# Side-chain swaps at a nanobody interface with ornithine decarboxylase

The nanobody covered a mostly helical surface on the constitutive ornithine decarboxylase of Gammaproteobacteria, where small and nonpolar residues lay among charged ones, bordered by loops and a strand. All structures and binding outcomes described here were computed, and no affinity measurement supports them.

Target sequence, possibly a single domain of the enzyme: MTSLRLSEAEGRVAAEGALPYPPGVLCVVPGEVWGGAVLRYFLALEEGVNMLPGFSPELQGVYSETDPDGIKRLYGNVLKA

Starting nanobody: QVQLQESGGGLVQPGGSLRLSCAASGLPPSIIALGWFRQAPGKEREFVAMIFRIRAYTDYADSVKGRFTISRDNGKNTVYLQMDSLKPEDTAVYYCAAWSIGALDWTDEGDVDSWGQGTQVTVSS

Here is the predicted structure of the unmutated complex.
């Protein structure tokens, strides 16, 4: 599996299940293709992490990292292409 | 209170161009994105484009991809929709939209936090 930015994950196969809180019902399971409303929701959470000091959503299978440019980005694990 | 004011609509011939503007005010930090929907007569509002307030991320409806460009003005809370290669099927009222962090799907009109009043775009011979 490979870690990549969720902004680049459209069309990639999730290697790990991903679950945001709240709401906890939008998720991707291992083997599903990243995209659609679930991906859009995670990308909106990523923007919120950068907009709102102290905003810290609870995420499973998706990991927040501060990149060298100072921007916080969400990463997910996907199957190798 | 979020207020969104559209401008720039009008009548244009097929193949022409228009640039819409949306001046936003009262935007709390929980508003994370701005963008556009449109509604043709007798149809539901449909997503057109969005842009994040901080990140340079954009998304477009497939029907406008390659012809429309969304952009924003740094520091003015204004977003623009450049519409090129206009077609009669682009005729609609165009609404500025704002999304809060709680939105589940920005392409769903039901997840929009705030709307503008709309500006008419008519593409006709």
């Amino acid at each position: 599996m490979t870690s990549l930015r969720l902004s680049e994950a459209e069309g990639r196969v999730a290697a790990e299940g991903a679950l945001p809180y709240p709401p906890g019902v939008l998720c991707v399971v291992p083997g599903e293709v990243w995209g659609g409303a679930v991906l859009r929701y995670f990308l909106a959470l990523e923007e919120g992490v950068n907009m709102l000091p102290g905003f810290s959503p609870e995420l499973q299978g998706v990991y927040s990292e501060t990149d060298p440019d100072g921007i916080k980005r969400l990463y997910g694990n996907v199957l190798k292409a | 209170q979020v207020q969104l004011q559209e401008s720039g609509g009008g009548l244009v011939q097929p193949g022409g161009s228009l640039r819409l503007s949306c001046a936003a005010s009262g935007l709390p930090p929980s508003i994370i994105a701005l963008g556009w929907f449109r509604q043709a007569p007798g149809k539901e509002r449909e997503f057109v484009a969005m842009i994040f307030r901080i990140r340079a991320y954009t998304d477009y409806a497939d029907s406008v991809k390659g012809r429309f460009t969304i952009s924003r003005d740094n520091g003015k809370n204004t977003v623009y929709l450049q519409m090129d290669s206009l077609k009669p099927e682009d005729t609609a009222v165009y609404y500025c939209a704002a999304w809060s962090i709680g939105a589940l799907d920005w392409t769903d009109e039901g997840d929009v936090d705030s709307w503008g009043q709309g500006t008419q775009v008519t593409v006709s011979s």

Residues were numbered sequentially along each chain, not by an antibody convention. A script chose the swaps, all in the binder, and each candidate was built on and compared with the baseline, the best design up to that point.

## CDR3 at the target's R40

Candidate 1, bearing T107H, was predicted to engage the target more tightly than the starting design. Threonine at this CDR3 position had rested against the target's R40. Histidine kept that contact and added a hydrogen bond, which its ring nitrogen can accept from arginine. This may have outweighed the loss of contact between binder R55 and target I71, and the swap was carried forward.

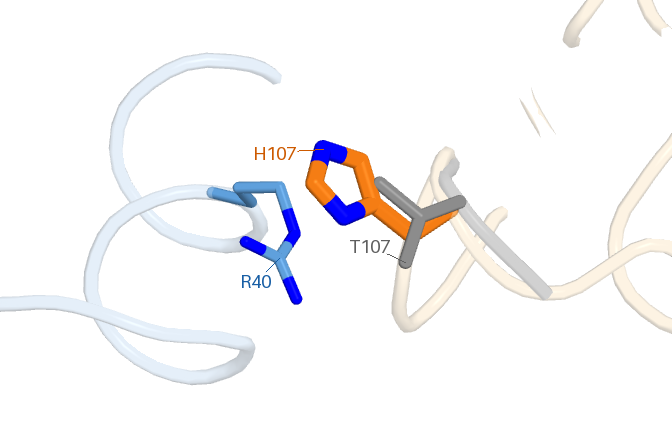
T107H beside target R40, with the old side chain in gray, the new one in orange and the target in blue. In every panel, a dashed line is a polar contact in that particular model; the discussion ignores those that don't recur across predictions.

## The three loops along the helix

In candidate 2, S30N, I54K and I101L together made the modelled binder stickier toward the target. In CDR2, K54 retained the backbone hydrogen bond to target E47 and the contact with M51, and exchanged packing on E47 for packing on N50 and a hydrogen bond to its backbone. In CDR3, L101 still met target G48 and F55 but lay against L45 in place of L52. CDR1 position 30 only grazed target L52 before and after. No single swap could be credited, and all three entered the baseline.

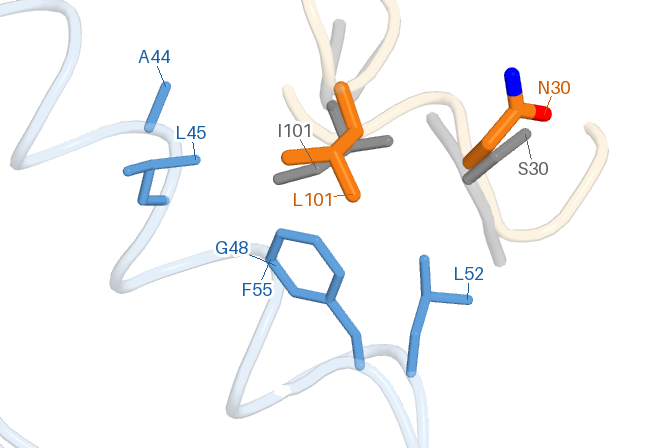
I101L and S30N with target A44, L45, G48, L52 and F55.

Candidate 3, I31F, seemed roughly neutral for predicted binding. Both side chains at this CDR1 position only brushed target M51, so the larger ring apparently found no additional surface to cover. The baseline was unchanged.

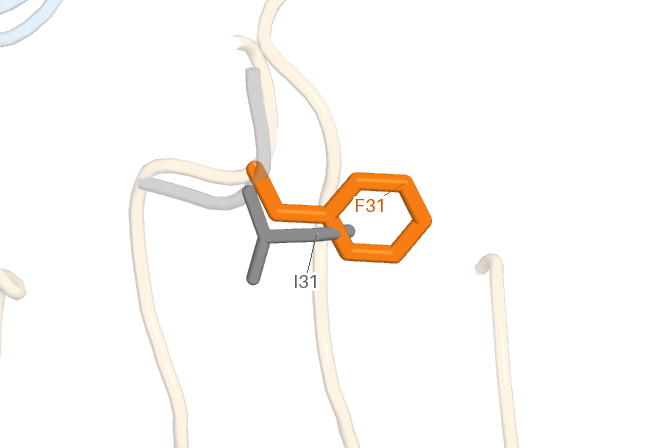
I31F, with no target residue close enough to be drawn.

With I32S, candidate 4, computed binding fell sharply. The CDR1 isoleucine had packed against target A44, E47 and M51, whereas serine scarcely reached the latter two. Binder R53 also lost its backbone hydrogen bond to target E47 and its contact with M51, and binder R55 stopped packing against target E46. The branched nonpolar side chain probably helped seat CDR2 as well as covering the helix, and it was retained.

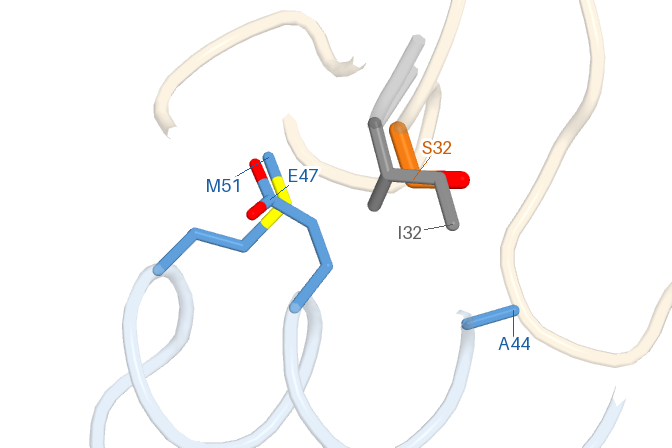
I32S with target A44, E47 and M51.

F52K, A103W and H107E left candidate 5 a far weaker predicted binder, and it was discarded. In the baseline, binder F52 had covered target L43, A44 and E47, binder A103 had skimmed target Y41, and binder H107 had bonded to target R40. The variant could not be placed reliably, so its contacts were unknown. Putting a charge on a largely nonpolar patch was one plausible cost among the three changes.

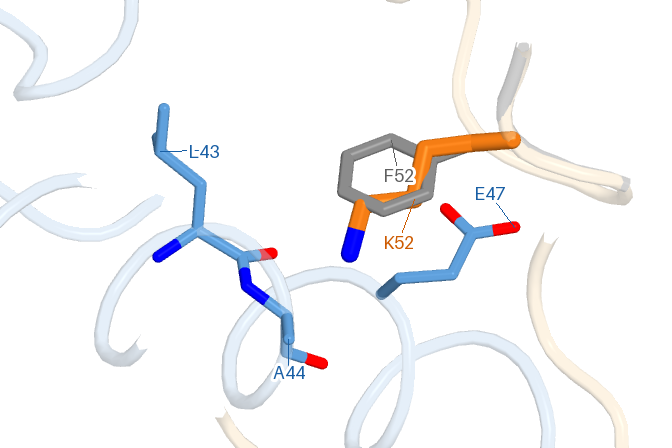
F52K laid onto the earlier design's pose, with target L43, A44 and E47.

## The rim and the helix face

Candidate 6, the Y57I variant, kept about the same predicted affinity. The CDR2 tyrosine had lain against target S7 and L43, while isoleucine made no lasting contact. Binder L104 gained a contact with target L26, which may have compensated, or the tyrosine may simply have contributed little. The swap was not adopted.

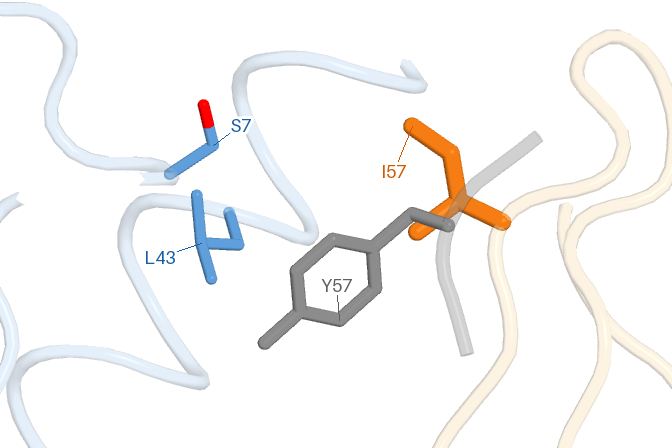
Y57I with target S7 and L43.

Bearing P29G, candidate 7 was expected to hold the target about as tightly as the baseline did. Proline and glycine both made only glancing contact with target M51 and L52, suggesting that the rigid ring mattered little at this edge of CDR1. The baseline kept its proline.

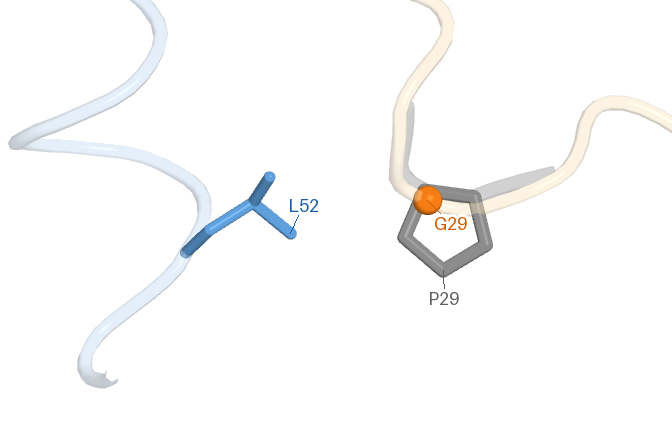
P29G with target L52.

P29L, I32W and F52R rendered candidate 8 much less sticky in the prediction, with no dependable bound arrangement. Binder P29 had been peripheral, but I32 and F52 had both pressed on target A44 and E47. A bulky indole and a charged arginine may have fitted that shared patch poorly, although their effects were not separated. None of the swaps was kept.

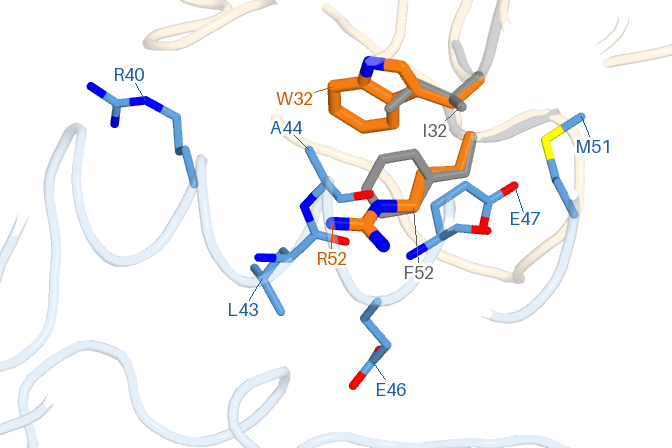
F52R and I32W laid onto the earlier design's pose, with target R40, L43, A44, E46, E47 and M51.

Candidate 9 combined P29R, G102S and W106L, which appeared to hurt modelled binding and were dropped. Binder R29 gained packing against target L52, while position 102 lost its faint contact with target Y41. The CDR3 tryptophan had spanned target R40, L43 and A44, but leucine hardly reached R40 and A44. Loss of the broad ring was a likely cause, though it was never tested alone.

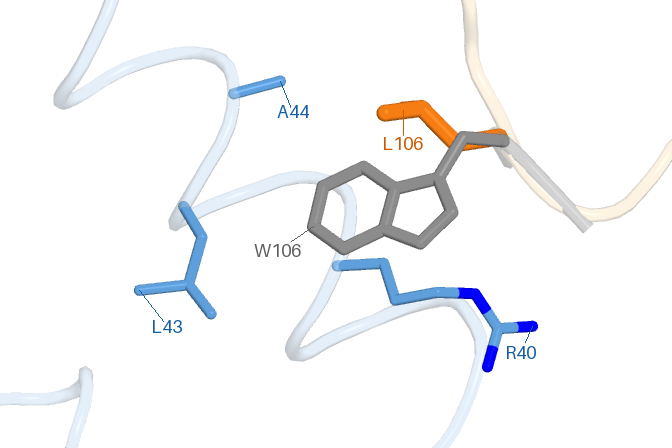
W106L with target R40, L43 and A44.

## Around the target's G48

For candidate 10, with P29L, F52N and L101Y, predicted binding dropped steeply, and no credible complex emerged. Besides altering the marginal proline, the swaps removed the binder's ring from target L43 and A44 and put a larger, more polar side chain where leucine had met target L45, G48 and F55. Either change could have disrupted packing, and the baseline stood.

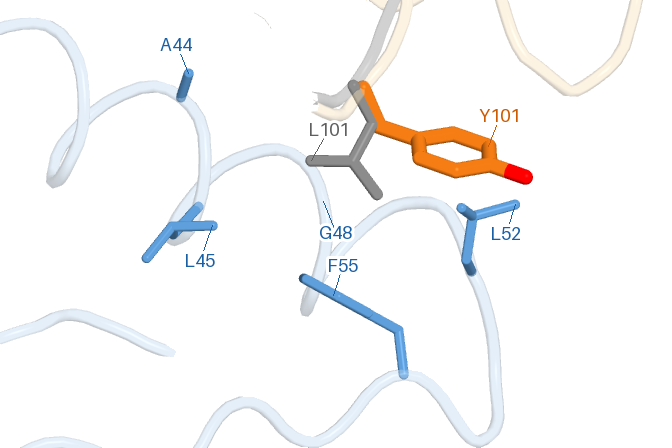
L101Y laid onto the earlier design's pose, with target A44, L45, G48, L52 and F55.

L101S alone made candidate 11 a much weaker binder by computation, again without a reliable placement. Because glycine has no side chain, target G48 presumably left a hollow beside L45 and F55 that the binder's leucine could fill. A short, polar serine would leave that surface uncovered, and leucine was kept.

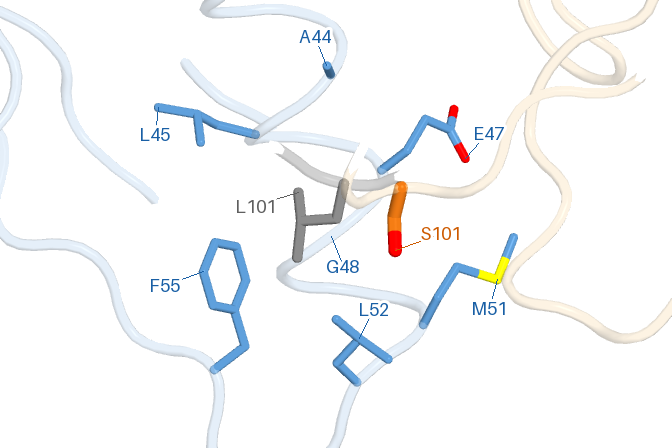
L101S with nearby target residues, including L45, G48, L52 and F55.

## CDR2 at the target's E46 and E47

The R55Q variant, candidate 12, gained predicted affinity. The binder's arginine had formed salt bridges with target E46 and E47, but it also sat near the positive charge of target R73. Glutamine hydrogen-bonded to both glutamates, kept the backbone bond to E47, and still packed against E46, E47 and I71. Relief of charge repulsion probably outweighed the lost salt bridges, and Q55 joined the baseline.

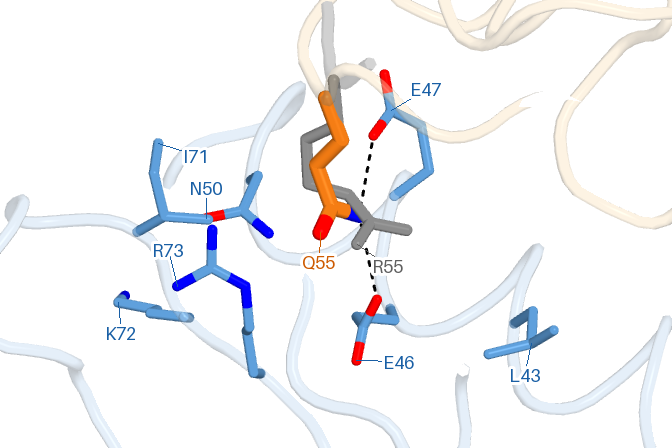
R55Q with nearby target residues, including E46, E47, I71 and R73.

Candidate 13, carrying F52T, G102P and D105T, was predicted to engage the target far less tightly than the new baseline and could not be positioned with confidence. The swaps removed both the ring over target L43, A44 and E47 and the charge paired with target R40, while proline may have constrained CDR3 near target Y41. Their shares of the loss were unresolved, and all were set aside.

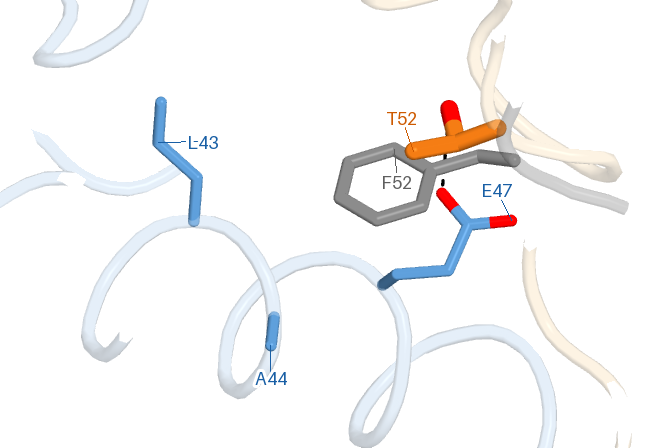
F52T with target L43, A44 and E47.

In candidate 14, F52N by itself made the modelled binder far less sticky, and no trustworthy pose remained. A small polar amide presumably could not replace phenylalanine against target L43, A44 and E47. This swap alone was therefore sufficient for a loss like that of candidate 10, and binder F52 stayed.

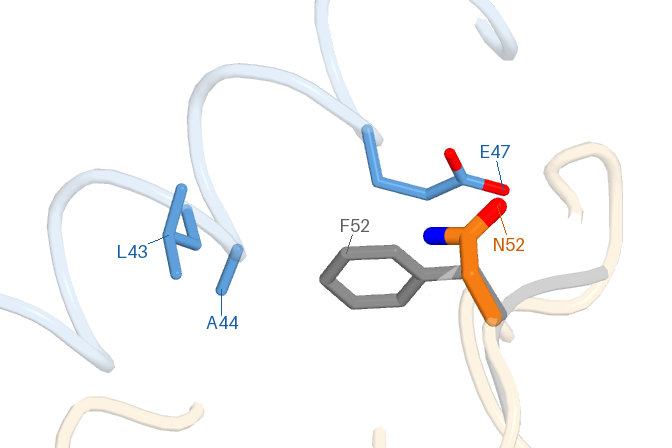
F52N laid onto the earlier design's pose, with target L43, A44 and E47.

## CDR1 and CDR2 near the target's M51

Candidate 15, I32M, seemed to impair predicted binding and was not kept. In this baseline, isoleucine had contacted target A44 and E47, whereas methionine contacted A44 and M51. Binder R53 lost its packing on target M51, as did binder L101 on target L45. Together with I32S, this suggested that the position needed isoleucine's compact, branched shape as well as its nonpolar character.

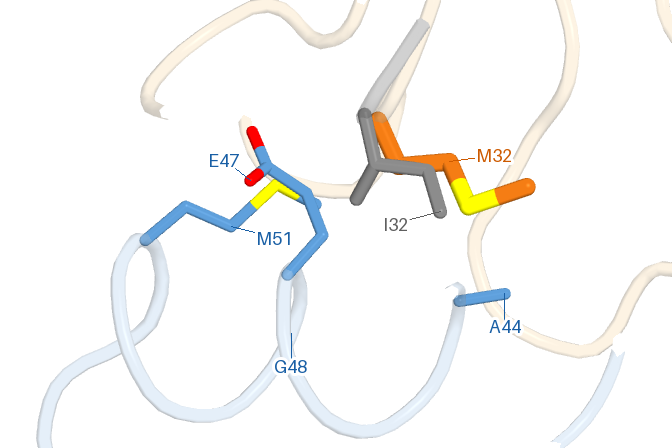
I32M with target A44, E47, G48 and M51.

With K54S, candidate 16, computed binding went down. Serine kept the backbone bond to target E47 and the contact with M51, and even added a hydrogen bond to E47. However, it neither packed against target N50 nor bonded to its backbone, and binder Q55 stopped packing on target E47. Lysine's reach probably mattered more than the new bond, and it remained in the baseline.

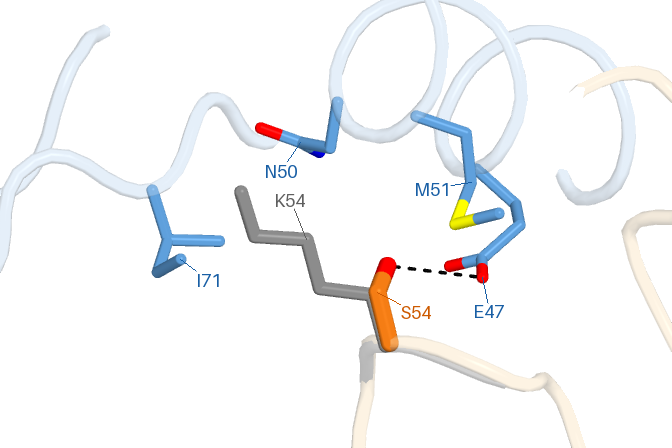
K54S with target E47, N50, M51 and I71.

## Along the helix from the target's A37 to M51

D105E left candidate 17 a far weaker predicted binder. Glutamate preserved the salt bridge to target R40 but lost aspartate's packing against target A37. Binder Y57 also parted from target S7, and binder W106 from target L43. The extra methylene may have shifted CDR3 to accommodate the charge pair, so matching the charge was not enough. Aspartate was retained.

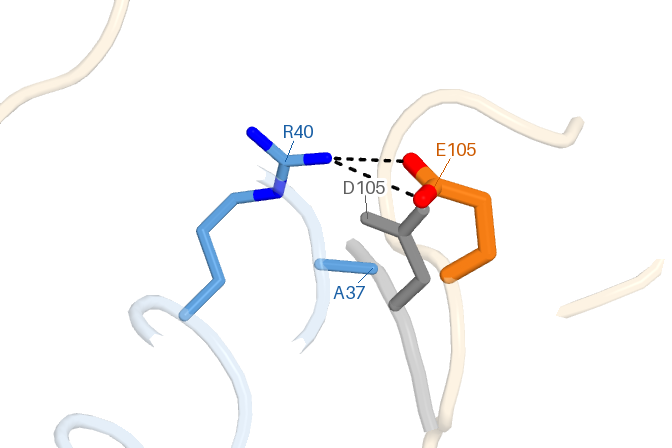
D105E with target A37 and R40.

Candidate 18, the variant with P29S, F52L and W106Y, lost much of its predicted affinity and had no convincing bound position. The binder's proline had touched target L52 in this baseline, and its two aromatic residues had jointly covered target R40, L43, A44 and E47. Leucine and tyrosine were chemically similar but smaller replacements, so reduced coverage was a plausible explanation. The swaps were not separated, and none was adopted.

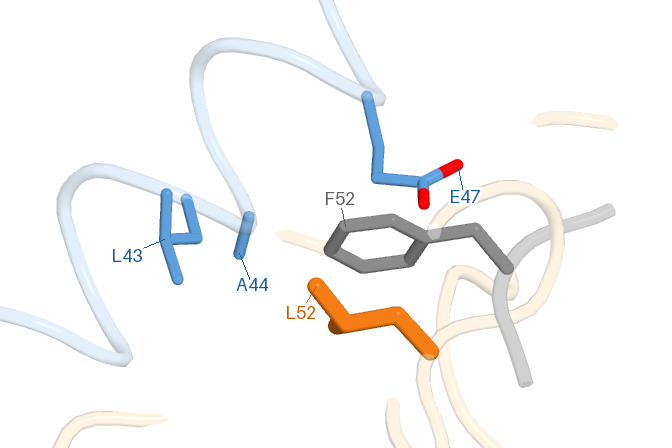
F52L with target L43, A44 and E47.

Bearing I31H, K54S and H107Q, candidate 19 was modelled as gripping the target less tightly than the baseline. Binder position 31 lost its slight contact with target M51, Q107 lay against target R40 as histidine had, and S54 again failed to reach target N50. Binder Q55 lost its packing and hydrogen bond with target E46 and its backbone bond to E47, although binder L101 gained contact with target L52. K54S, already unfavorable alone, may have accounted for the decline, and the baseline was kept.

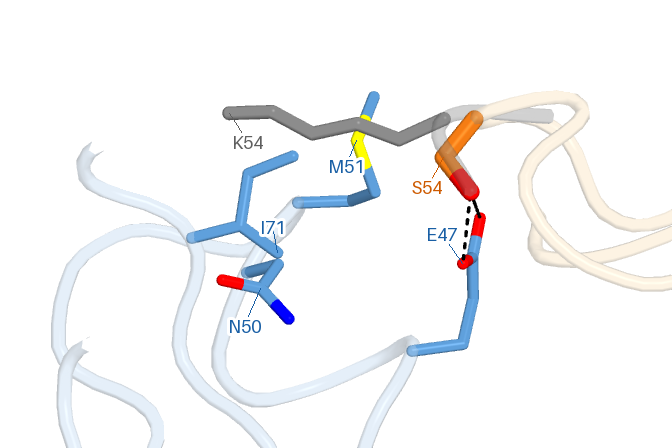
K54S with target E47, N50, M51 and I71.

## The interface as a whole

The best design was candidate 12, which carried S30N, I54K, R55Q, I101L and T107H. It was predicted to bind far better than the starting nanobody, with moderate confidence in the modelled interface. Its H107 still packed against target R40, although the hydrogen bond seen earlier was absent.

Final nanobody: QVQLQESGGGLVQPGGSLRLSCAASGLPPNIIALGWFRQAPGKEREFVAMIFRKQAYTDYADSVKGRFTISRDNGKNTVYLQMDSLKPEDTAVYYCAAWSLGALDWHDEGDVDSWGQGTQVTVSS

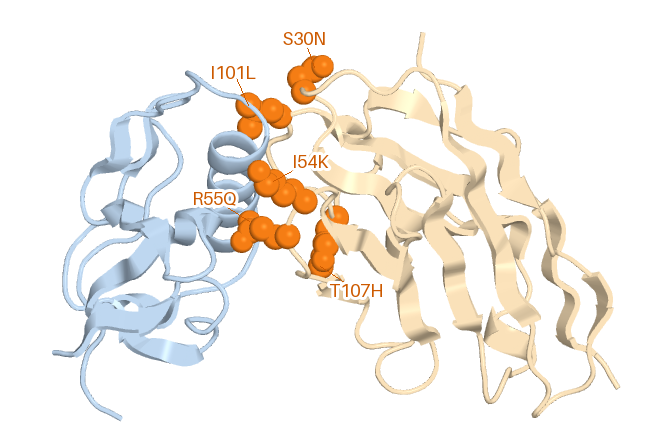
The whole final complex, with the target in pale blue, the binder in pale orange and the side chains that differ from the start as orange spheres.

The predictions favored closely fitted nonpolar side chains along the target helix. These were the binder's F52 over target L43 and A44, its I32 beside target A44 and E47, its L101 against target L45, G48 and F55, and probably its W106 across target R40, L43 and A44. Around this core, they favored a short acidic residue at binder position 105 and histidine at 107, both facing target R40. In CDR2, they preferred a lysine at 54 long enough to reach target N50, and a neutral hydrogen-bonding glutamine at 55, where the target's glutamates lay near its R73.

Binder positions 29, 31 and 57 tolerated the single swaps tried, without predicted gain. The changes to avoid, by these predictions, were small polar residues at 32, 52 or 101, a shortened side chain at 54, a positive charge at 55, and seemingly conservative swaps that altered shape or length at 32 or 105.